Target, a bulb-type lectin domain-containing protein from Neopterygii: MSVNFLSKDQELRKGDYLMSNNKQWKAIFQNDGNFVIYGWKPVWASDTYGTDVFRLVMQEDCNLVLYNKDEQARWHTNTHVNGDFRSRLQLTDDGKLLVYKAGEELWSSANSKGIKH

Starting design, a 70-residue minibinder: DQNAPLSEEERRRAVEMGKEMTRAAIKHNIPDAGAIDHIRWIAELMGNKRVEKILRRQYPLVMAEYRRRQ

A model of the two together, with the target as the first chain:
Amino acid sequence: MSVNFLSKDQELRKGDYLMSNNKQWKAIFQNDGNFVIYGWKPVWASDTYGTDVFRLVMQEDCNLVLYNKDEQARWHTNTHVNGDFRSRLQLTDDGKLLVYKAGEELWSSANSKGIKH
Amino acid sequence: DQNAPLSEEERRRAVEMGKEMTRAAIKHNIPDAGAIDHIRWIAELMGNKRVEKILRRQYPLVMAEYRRRQ
Repeated sequence: MSVNFLSKDQELRKGDYLMSNNKQWKAIFQNDGNFVIYGWKPVWASDTYGTDVFRLVMQEDCNLVLYNKDEQARWHTNTHVNGDFRSRLQLTDDGKLLVYKAGEELWSSANSKGIKH
Repeated sequence: DQNAPLSEEERRRAVEMGKEMTRAAIKHNIPDAGAIDHIRWIAELMGNKRVEKILRRQYPLVMAEYRRRQ
């Protein structure tokens, strides 16, 4: 059973996905290394296809990061902040990924593809 | 019935869907094996295996045309 969010320090591995509450959107960390939002057609991608990425982590510092097995960041949202963090990655019912800091939106897939290293 | 025959209109609509799904994958740089899993998921949502067959047919045709134009 899939959920529409990751809480702080939770991660996705290749093949894992988030499903929107209305079941119309899937955000999947693919075996090819890409992180993609699909509706009836794909609408967004991190563009990390073919890289050595291994896990996608919703960090407590509110940065969402794709790491390889050697803990090297290959992609991130650049949303690191200081302070108390109940960070969350959420897939909305209108097909967006949002990164939150304690309920405040820091980042949206609607206006960013993230930062590749 | 997952194997219900498609009307001509439904079949034409599924062909158009398959083409647009592939064009969107190209636009967003998603040329991978995950497209097959996505097609399967969409066919499950529509409840018809004949739709799956049509969608799966369109992907290689549109990708081949795209690659020829590069």

The site is a patch of target strands and loops. The binder's first helix lies against the target's Trp40, Lys41, Pro42 and Val43, the following loop reaches Val36 and Tyr38, and the second helix covers Tyr38 through Lys41, extending to Met19 and Lys26.

All structures and outcomes here come from comparing computer-predicted interfaces, not from measurement. Each step makes one or more mutations in the parent, the best binder so far.

## Step 1: W41Y

Binder Trp41, in helix 2, rests on the target's Met19, Gln24, Trp25, Lys26 and Tyr38. What happens with a smaller aromatic ring?

Prediction: The design ranks about the same, and the parent stays. Tyrosine only grazes target Lys26, and binder His38 loses contact with target Lys41. The broad tryptophan footprint appears dispensable here.

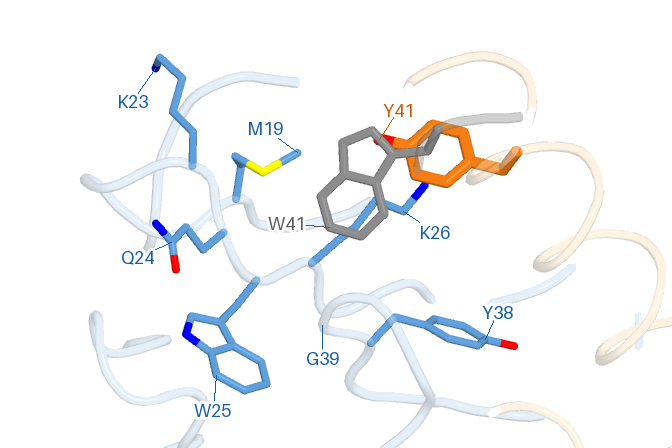
W41Y near target Met19, Trp25, Lys26 and Tyr38, with the old side chain gray, the new one orange and target residues blue. Each close-up shows one of several predicted models, with close polar atoms joined by dashes; a bond that most other predictions lack is treated as absent in the text.

## Step 2: H28K+G34A

Binder His28, in helix 1, sits against target Val43, while Gly34, in helix 2, brushes target Gln30 and Tyr38. How do lysine and alanine fare in their places?

Prediction: The pair ranks far worse and has no reliable pose. A flexible, charged chain may be a poor substitute for a ring beside valine, but this step cannot separate the two mutations.

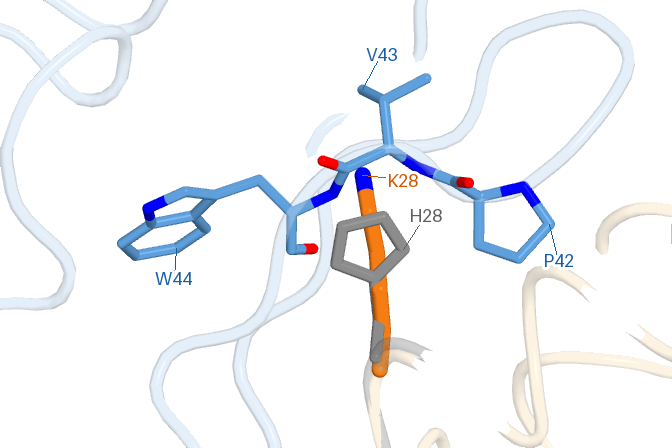
H28K, overlaid on the parent's pose, near target Pro42, Val43 and Trp44.

## Step 3: I30M

Binder Ile30 reaches from the loop to the target's Val36, Tyr38 and Pro42. Does methionine, also hydrophobic, serve as well?

Prediction: It ranks far worse, and the binder cannot be placed with confidence. This nonpolar patch probably needs isoleucine's compact, branched shape as well as its hydrophobicity.

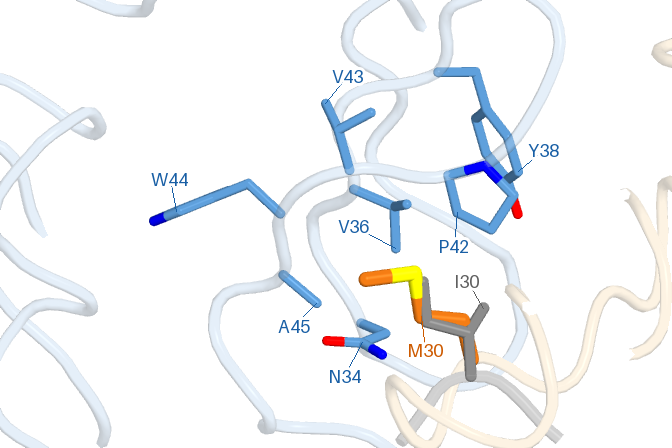
I30M near target Val36, Tyr38 and Pro42.

## Step 4: E20K

Binder Glu20, in helix 1, lies against target Trp40. What does reversing its charge do?

Prediction: The variant ranks worse, with an uncertain pose. Target Lys41 is next to that tryptophan and could repel an incoming positive charge.

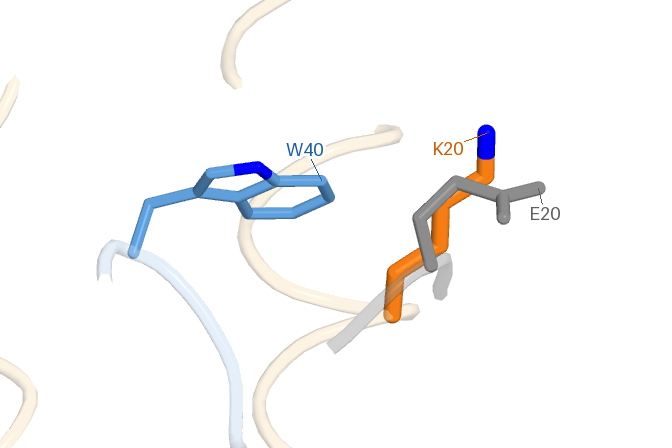
E20K beside target Trp40.

## Step 5: A24S+G34A

Binder Ala24, in helix 1, touches target Lys41 and Pro42, and Gly34 skims target Gln30 and Tyr38. What comes of adding a hydroxyl to one and a methyl to the other?

Prediction: This design ranks far better and becomes the parent. Both new residues keep the old contacts, and binder Glu20 gains a salt bridge to target Lys41. Alanine may steady helix 2, and serine is small enough to fit, but neither can be credited alone. Since G34A is tolerated here, H28K becomes the likelier cause of the drop in step 2.

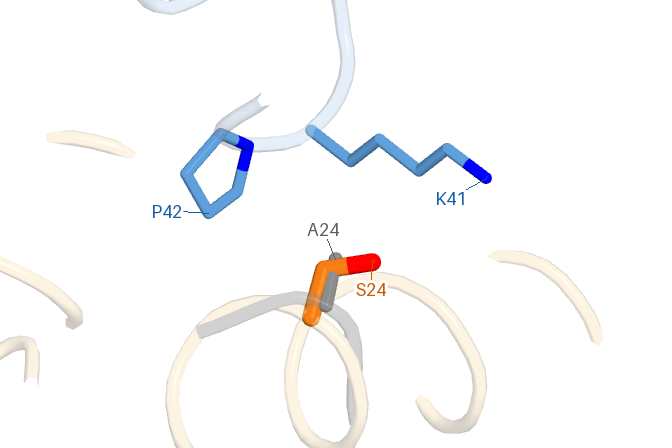
A24S beside target Lys41 and Pro42.

## Step 6: A35M

Binder Ala35, in helix 2, has no consistent contact with the target. What changes with a longer side chain?

Prediction: The result ranks worse. Methionine reaches target Pro42, and binder His28 trades its contact with that proline for a hydrogen bond to the target's Val43 backbone. Binder Ile30 leaves target Tyr38, and binder His38 loses its hydrogen bond to the target's Gly39 backbone. The added bulk may shift its neighbours, though these contacts do not settle the cause.

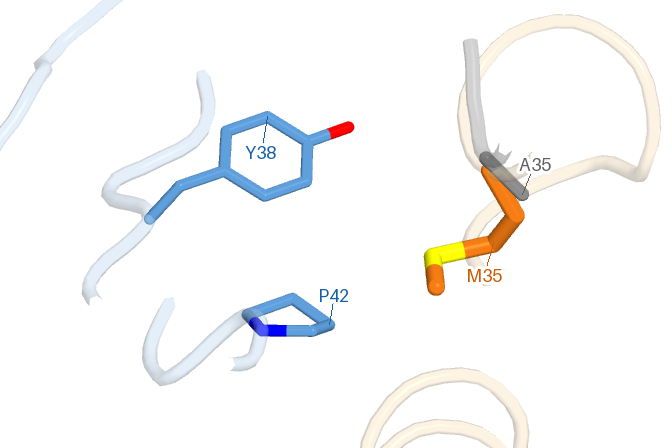
A35M near target Tyr38 and Pro42.

## Step 7: I30R+A34I

Binder Ile30 covers target Val36, Tyr38 and Pro42, and Ala34 lightly touches target Gln30 and Tyr38. How does the design respond to arginine and isoleucine there?

Prediction: It ranks far worse, and no dependable pose emerges. Arginine brings charge to a nonpolar patch, and isoleucine may crowd position 34. Either could be responsible.

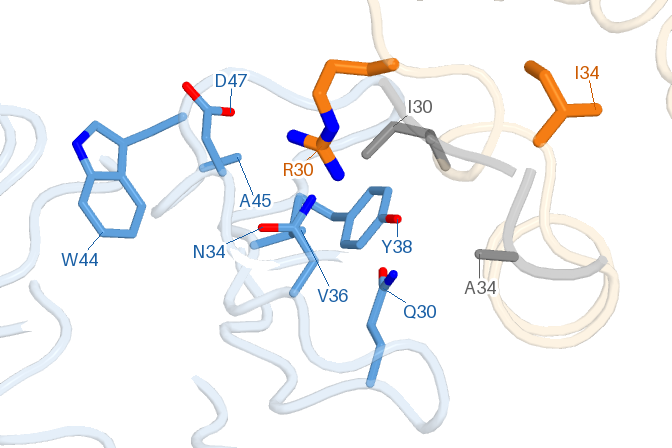
I30R+A34I near target Gln30, Val36 and Tyr38.

## Step 8: E20M+H28N

Binder Glu20 touches target Trp40 and pairs with target Lys41, while His28 now lies along the target from Pro42 to Ala45. What follows from methionine and asparagine?

Prediction: Together they rank far worse, leaving the binder's position unresolved. Methionine cannot form the salt bridge, and asparagine offers less surface than a ring, but their shares of the loss are unknown.

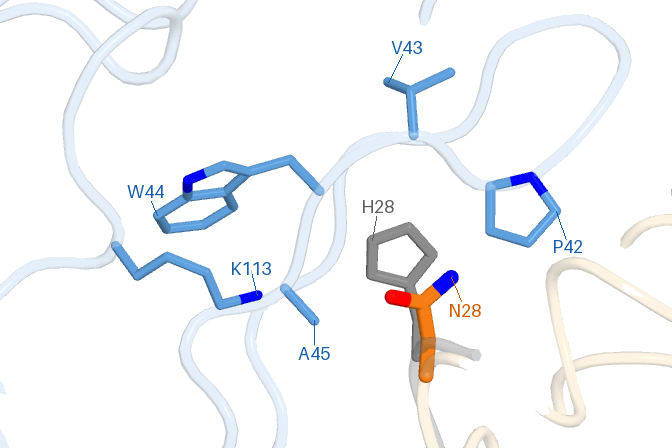
H28N, overlaid on the parent's pose, near target Pro42, Val43, Trp44 and Ala45.

## Step 9: S24W+A34H

Binder Ser24 sits against target Lys41 and Pro42, and Ala34 just reaches target Gln30 and Tyr38. Is there room for rings at these positions?

Prediction: The variant ranks far worse and lacks a trustworthy pose. One or both rings probably hold the helices away from the target.

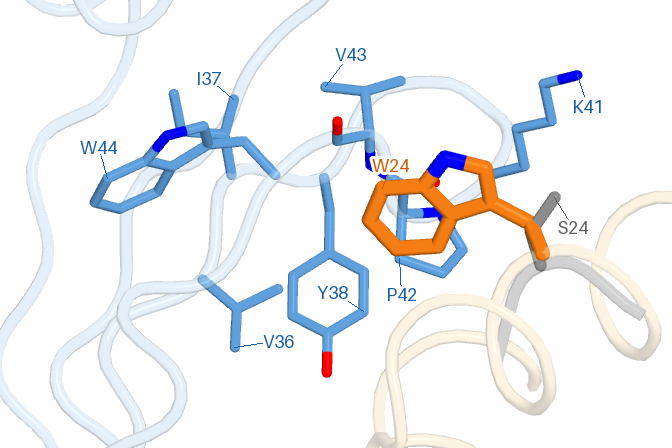
S24W, overlaid on the parent's pose, near target Tyr38, Lys41 and Pro42.

## Step 10: N48D

Binder Asn48, in the loop after helix 2, makes no lasting target contact. Does an acid of similar size make a difference?

Prediction: Yes, it ranks far worse. Aspartate also stays off the target, yet binder Ile30 loses target Tyr38 and binder His38 loses target Lys41. The contacts do not explain so large a drop, which may arise within the binder's own fold.

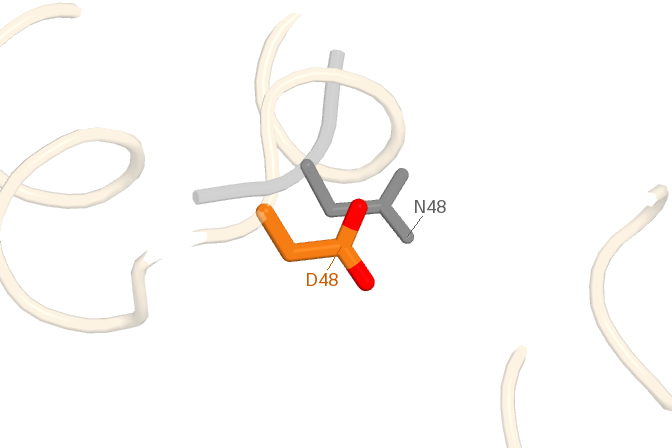
N48D, with no target residue close enough to draw.

## Step 11: H28V

Binder His28 spans target Pro42, Val43, Trp44 and Ala45. How does a small hydrophobic residue compare?

Prediction: Valine ranks far worse. It keeps the last three contacts but misses Pro42. Binder Ile30, Pro31 and His38 also lose target Tyr38, Asp32 and Lys41, respectively. Histidine's flat, polar ring seems to help seat the wider interface.

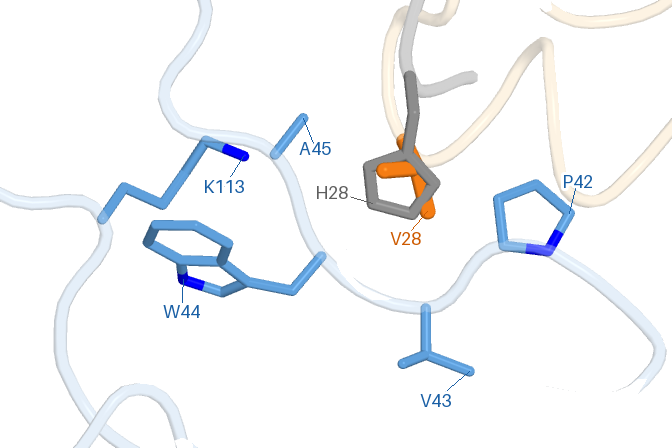
H28V near target Pro42, Val43, Trp44 and Ala45.

## Step 12: E20W+A25H

Binder Glu20 meets target Trp40 and forms the salt bridge to target Lys41, while Ala25, also in helix 1, grazes target Pro42. What do two aromatic replacements do?

Prediction: The ranking is essentially unchanged, so the parent stays. Tryptophan finds no stable contact, but histidine settles on target Pro42, and binder Ser24 gains a hydrogen bond to that proline's backbone. These gains may offset the lost salt bridge, which is evidently not essential.

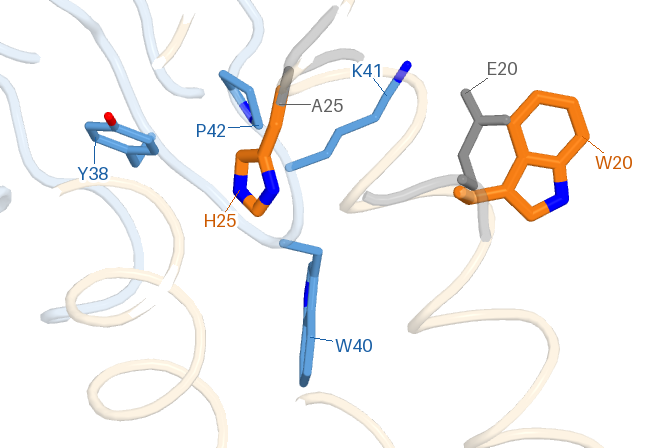
E20W+A25H near target Trp40, Lys41 and Pro42.

## Step 13: N29Y+I42W

Binder Asn29, in the first connecting loop, brushes target Asn34, Asp47 and Tyr49. Ile42, in helix 2, leans on target Trp40. What is the effect of enlarging both?

Prediction: The design ranks far worse and adopts a different pose. Tyrosine touches target Asn34 and Tyr49 and hydrogen-bonds to Asp47. Tryptophan meets target Gln24, Gly39 and Trp40, with a hydrogen bond to the Gln24 backbone. These new contacts apparently come at the expense of the original fit.

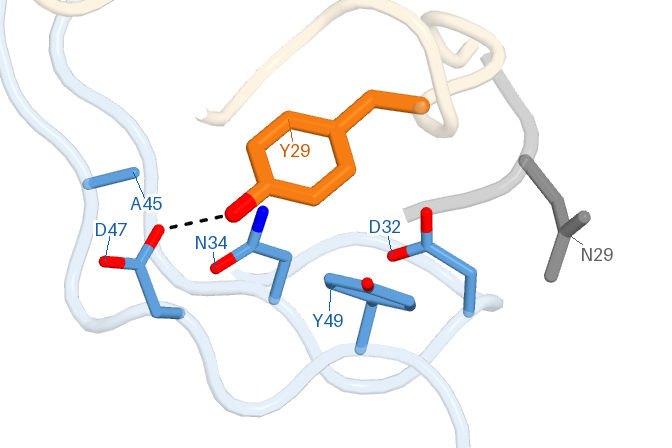
N29Y near target Asn34, Asp47 and Tyr49, with the old binder overlaid on the new pose.

## Step 14: N29V

Binder Asn29 makes only glancing contact with target Asn34, Asp47 and Tyr49. What if it alone changes, to valine?

Prediction: This ranks far worse, with no convincing placement on the target. Asparagine readily takes backbone angles that valine and, less severely, tyrosine disfavor, so its role may be to shape the loop.

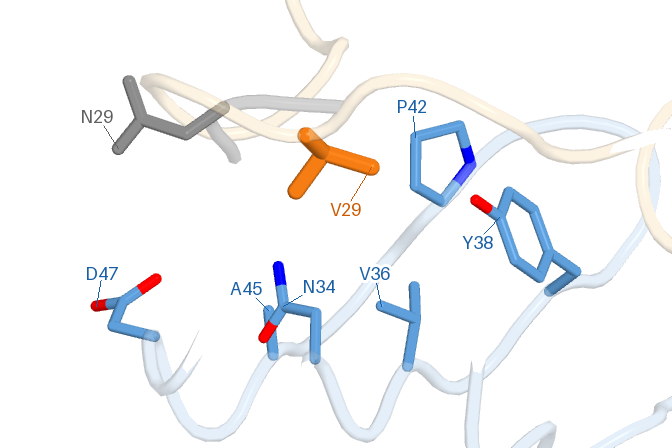
N29V near target Asn34, Ala45 and Asp47.

## Step 15: P31S

Binder Pro31, in the same loop, rests against target Asp32. How does serine perform there?

Prediction: It ranks better and is carried forward as the parent. Serine hydrogen-bonds to target Asp32 and touches Tyr49. Binder His28 gains a hydrogen bond to the target's Val43 backbone while leaving Pro42, and binder Ile30 loses target Tyr38. The likely benefit is a hydrogen-bond donor facing an acid, something proline cannot supply.

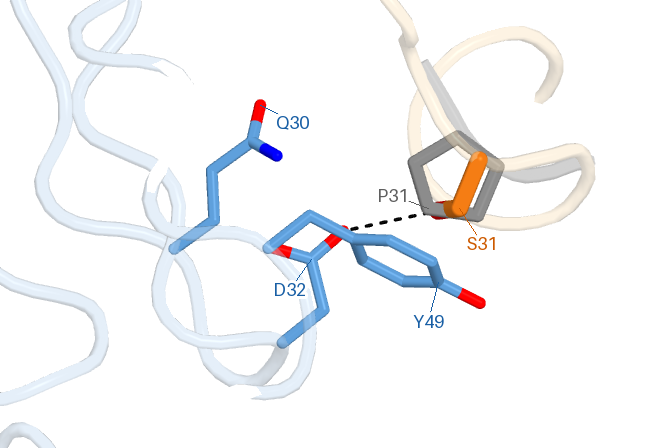
P31S near target Gln30, Asp32 and Tyr49.

## Step 16: S31D+W41D

Binder Ser31 bonds to target Asp32 and touches Tyr49, while Trp41 now lies on target Lys26 and Tyr38. What happens when both become aspartate?

Prediction: The double mutant ranks far worse, although binder Asp41 forms a salt bridge with target Lys26 and binder Asn29 gains contact with target Tyr49. Binder Asp31 sits against target Asp32, like charge beside like. That repulsion, the missing aromatic ring, or both may account for the loss.

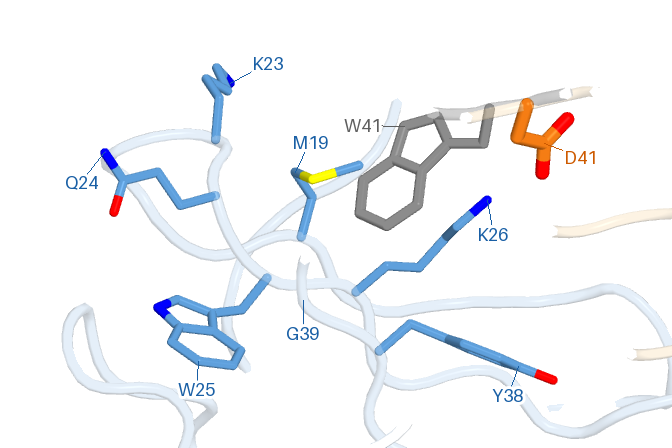
W41D near target Met19, Trp25, Lys26 and Tyr38.

## Step 17: A35M

Binder Ala35 still has no regular target partner. How does methionine fare now that the parent carries Ser31?

Prediction: This time it ranks about level, and the parent is kept. Methionine again reaches target Pro42, and binder His38 again loses its bond to the target's Gly39 backbone. The other shifts from step 6 are already present in this parent, which may be why the mutation costs less.

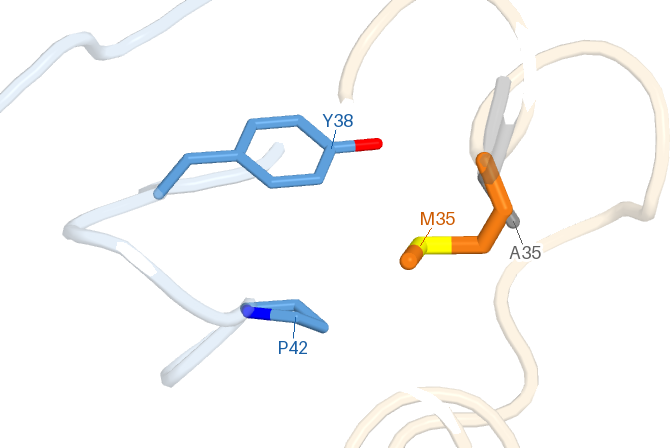
A35M near target Tyr38 and Pro42.

## Step 18: S24N+L45V

Binder Ser24 touches target Lys41 and Pro42, whereas Leu45, in helix 2, has no persistent target contact. What do asparagine and valine bring?

Prediction: They rank far worse, and the pose becomes uncertain. Asparagine may be too large for position 24, and valine suits a helix less well than leucine. The two effects cannot be told apart.

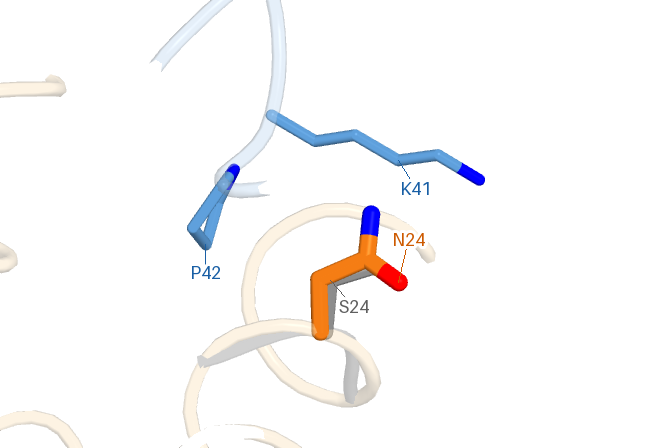
S24N, overlaid on the parent's pose, beside target Lys41 and Pro42.

## Step 19: P60A

Binder Pro60, in helix 3, does not steadily touch the target. Does alanine there affect the ranking?

Prediction: The design ranks better and replaces the parent. Alanine makes no steady contact either, but binder Met21 and His28 regain target Lys41 and Pro42, respectively, while binder His38 loses target Trp40. Proline interrupts a helix's backbone hydrogen bonds, so removing it may help indirectly through a more regular fold.

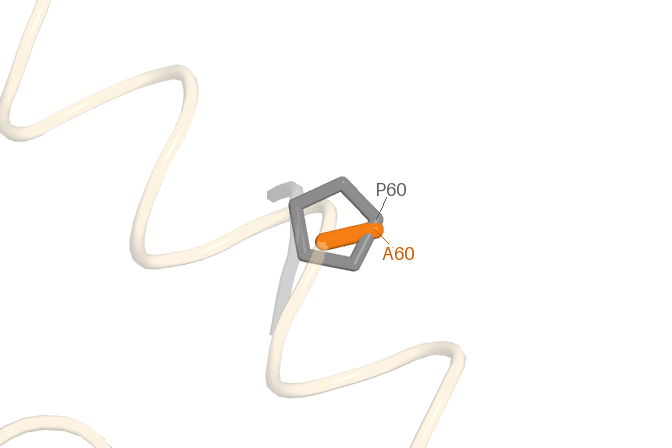
P60A, with no target residue near enough to show.

## What this target wants

The best design carries A24S+P31S+G34A+P60A. It ranks far better than the start, and its interface is predicted with confidence.

Final design: DQNAPLSEEERRRAVEMGKEMTRSAIKHNISDAAAIDHIRWIAELMGNKRVEKILRRQYALVMAEYRRRQ

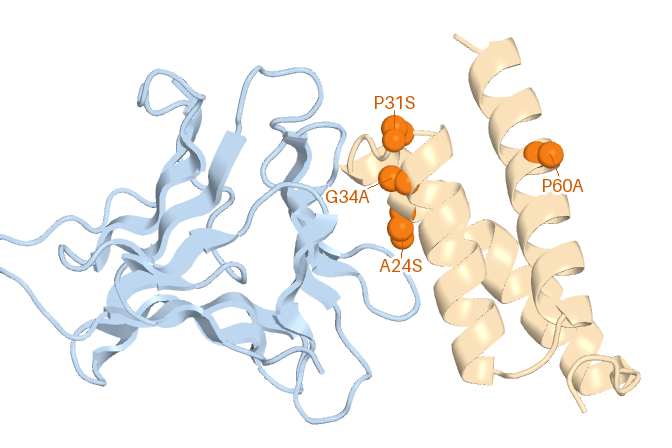
The whole final complex, with the target pale blue, the binder pale orange and side chains that differ from the start as orange spheres.

The predictions favor a close fit around the target's Tyr38 through Trp44. Binder Met17, Met21 and Ile42 give target Trp40 a nonpolar surface, and binder His38 bonds to the target's Gly39 backbone. Binder His28 lays its ring along target Pro42 to Trp44 and bonds to the Val43 backbone, while branched Ile30 fits target Val36, Tyr38 and Pro42. Every variant that replaces His28 or Ile30 ranks far worse.

Around this core, the favored binder has small residues at 24 and 34, a hydrogen-bond donor at 31 facing target Asp32, and an aromatic ring at 41. Glutamate at 20 complements target Lys41, though one variant does as well without it. Asparagines at 29 and 48 are worth keeping despite their scant contacts, and alanine is preferred to proline at 60.

The predictions argue against lysine at binder position 20 and, less certainly because those mutations come in pairs, against an acid at 31 or bulk at 24 and 34. Extra contacts alone, as with methionine at 35 or the large rings at 29 and 42, do not make a design rank better.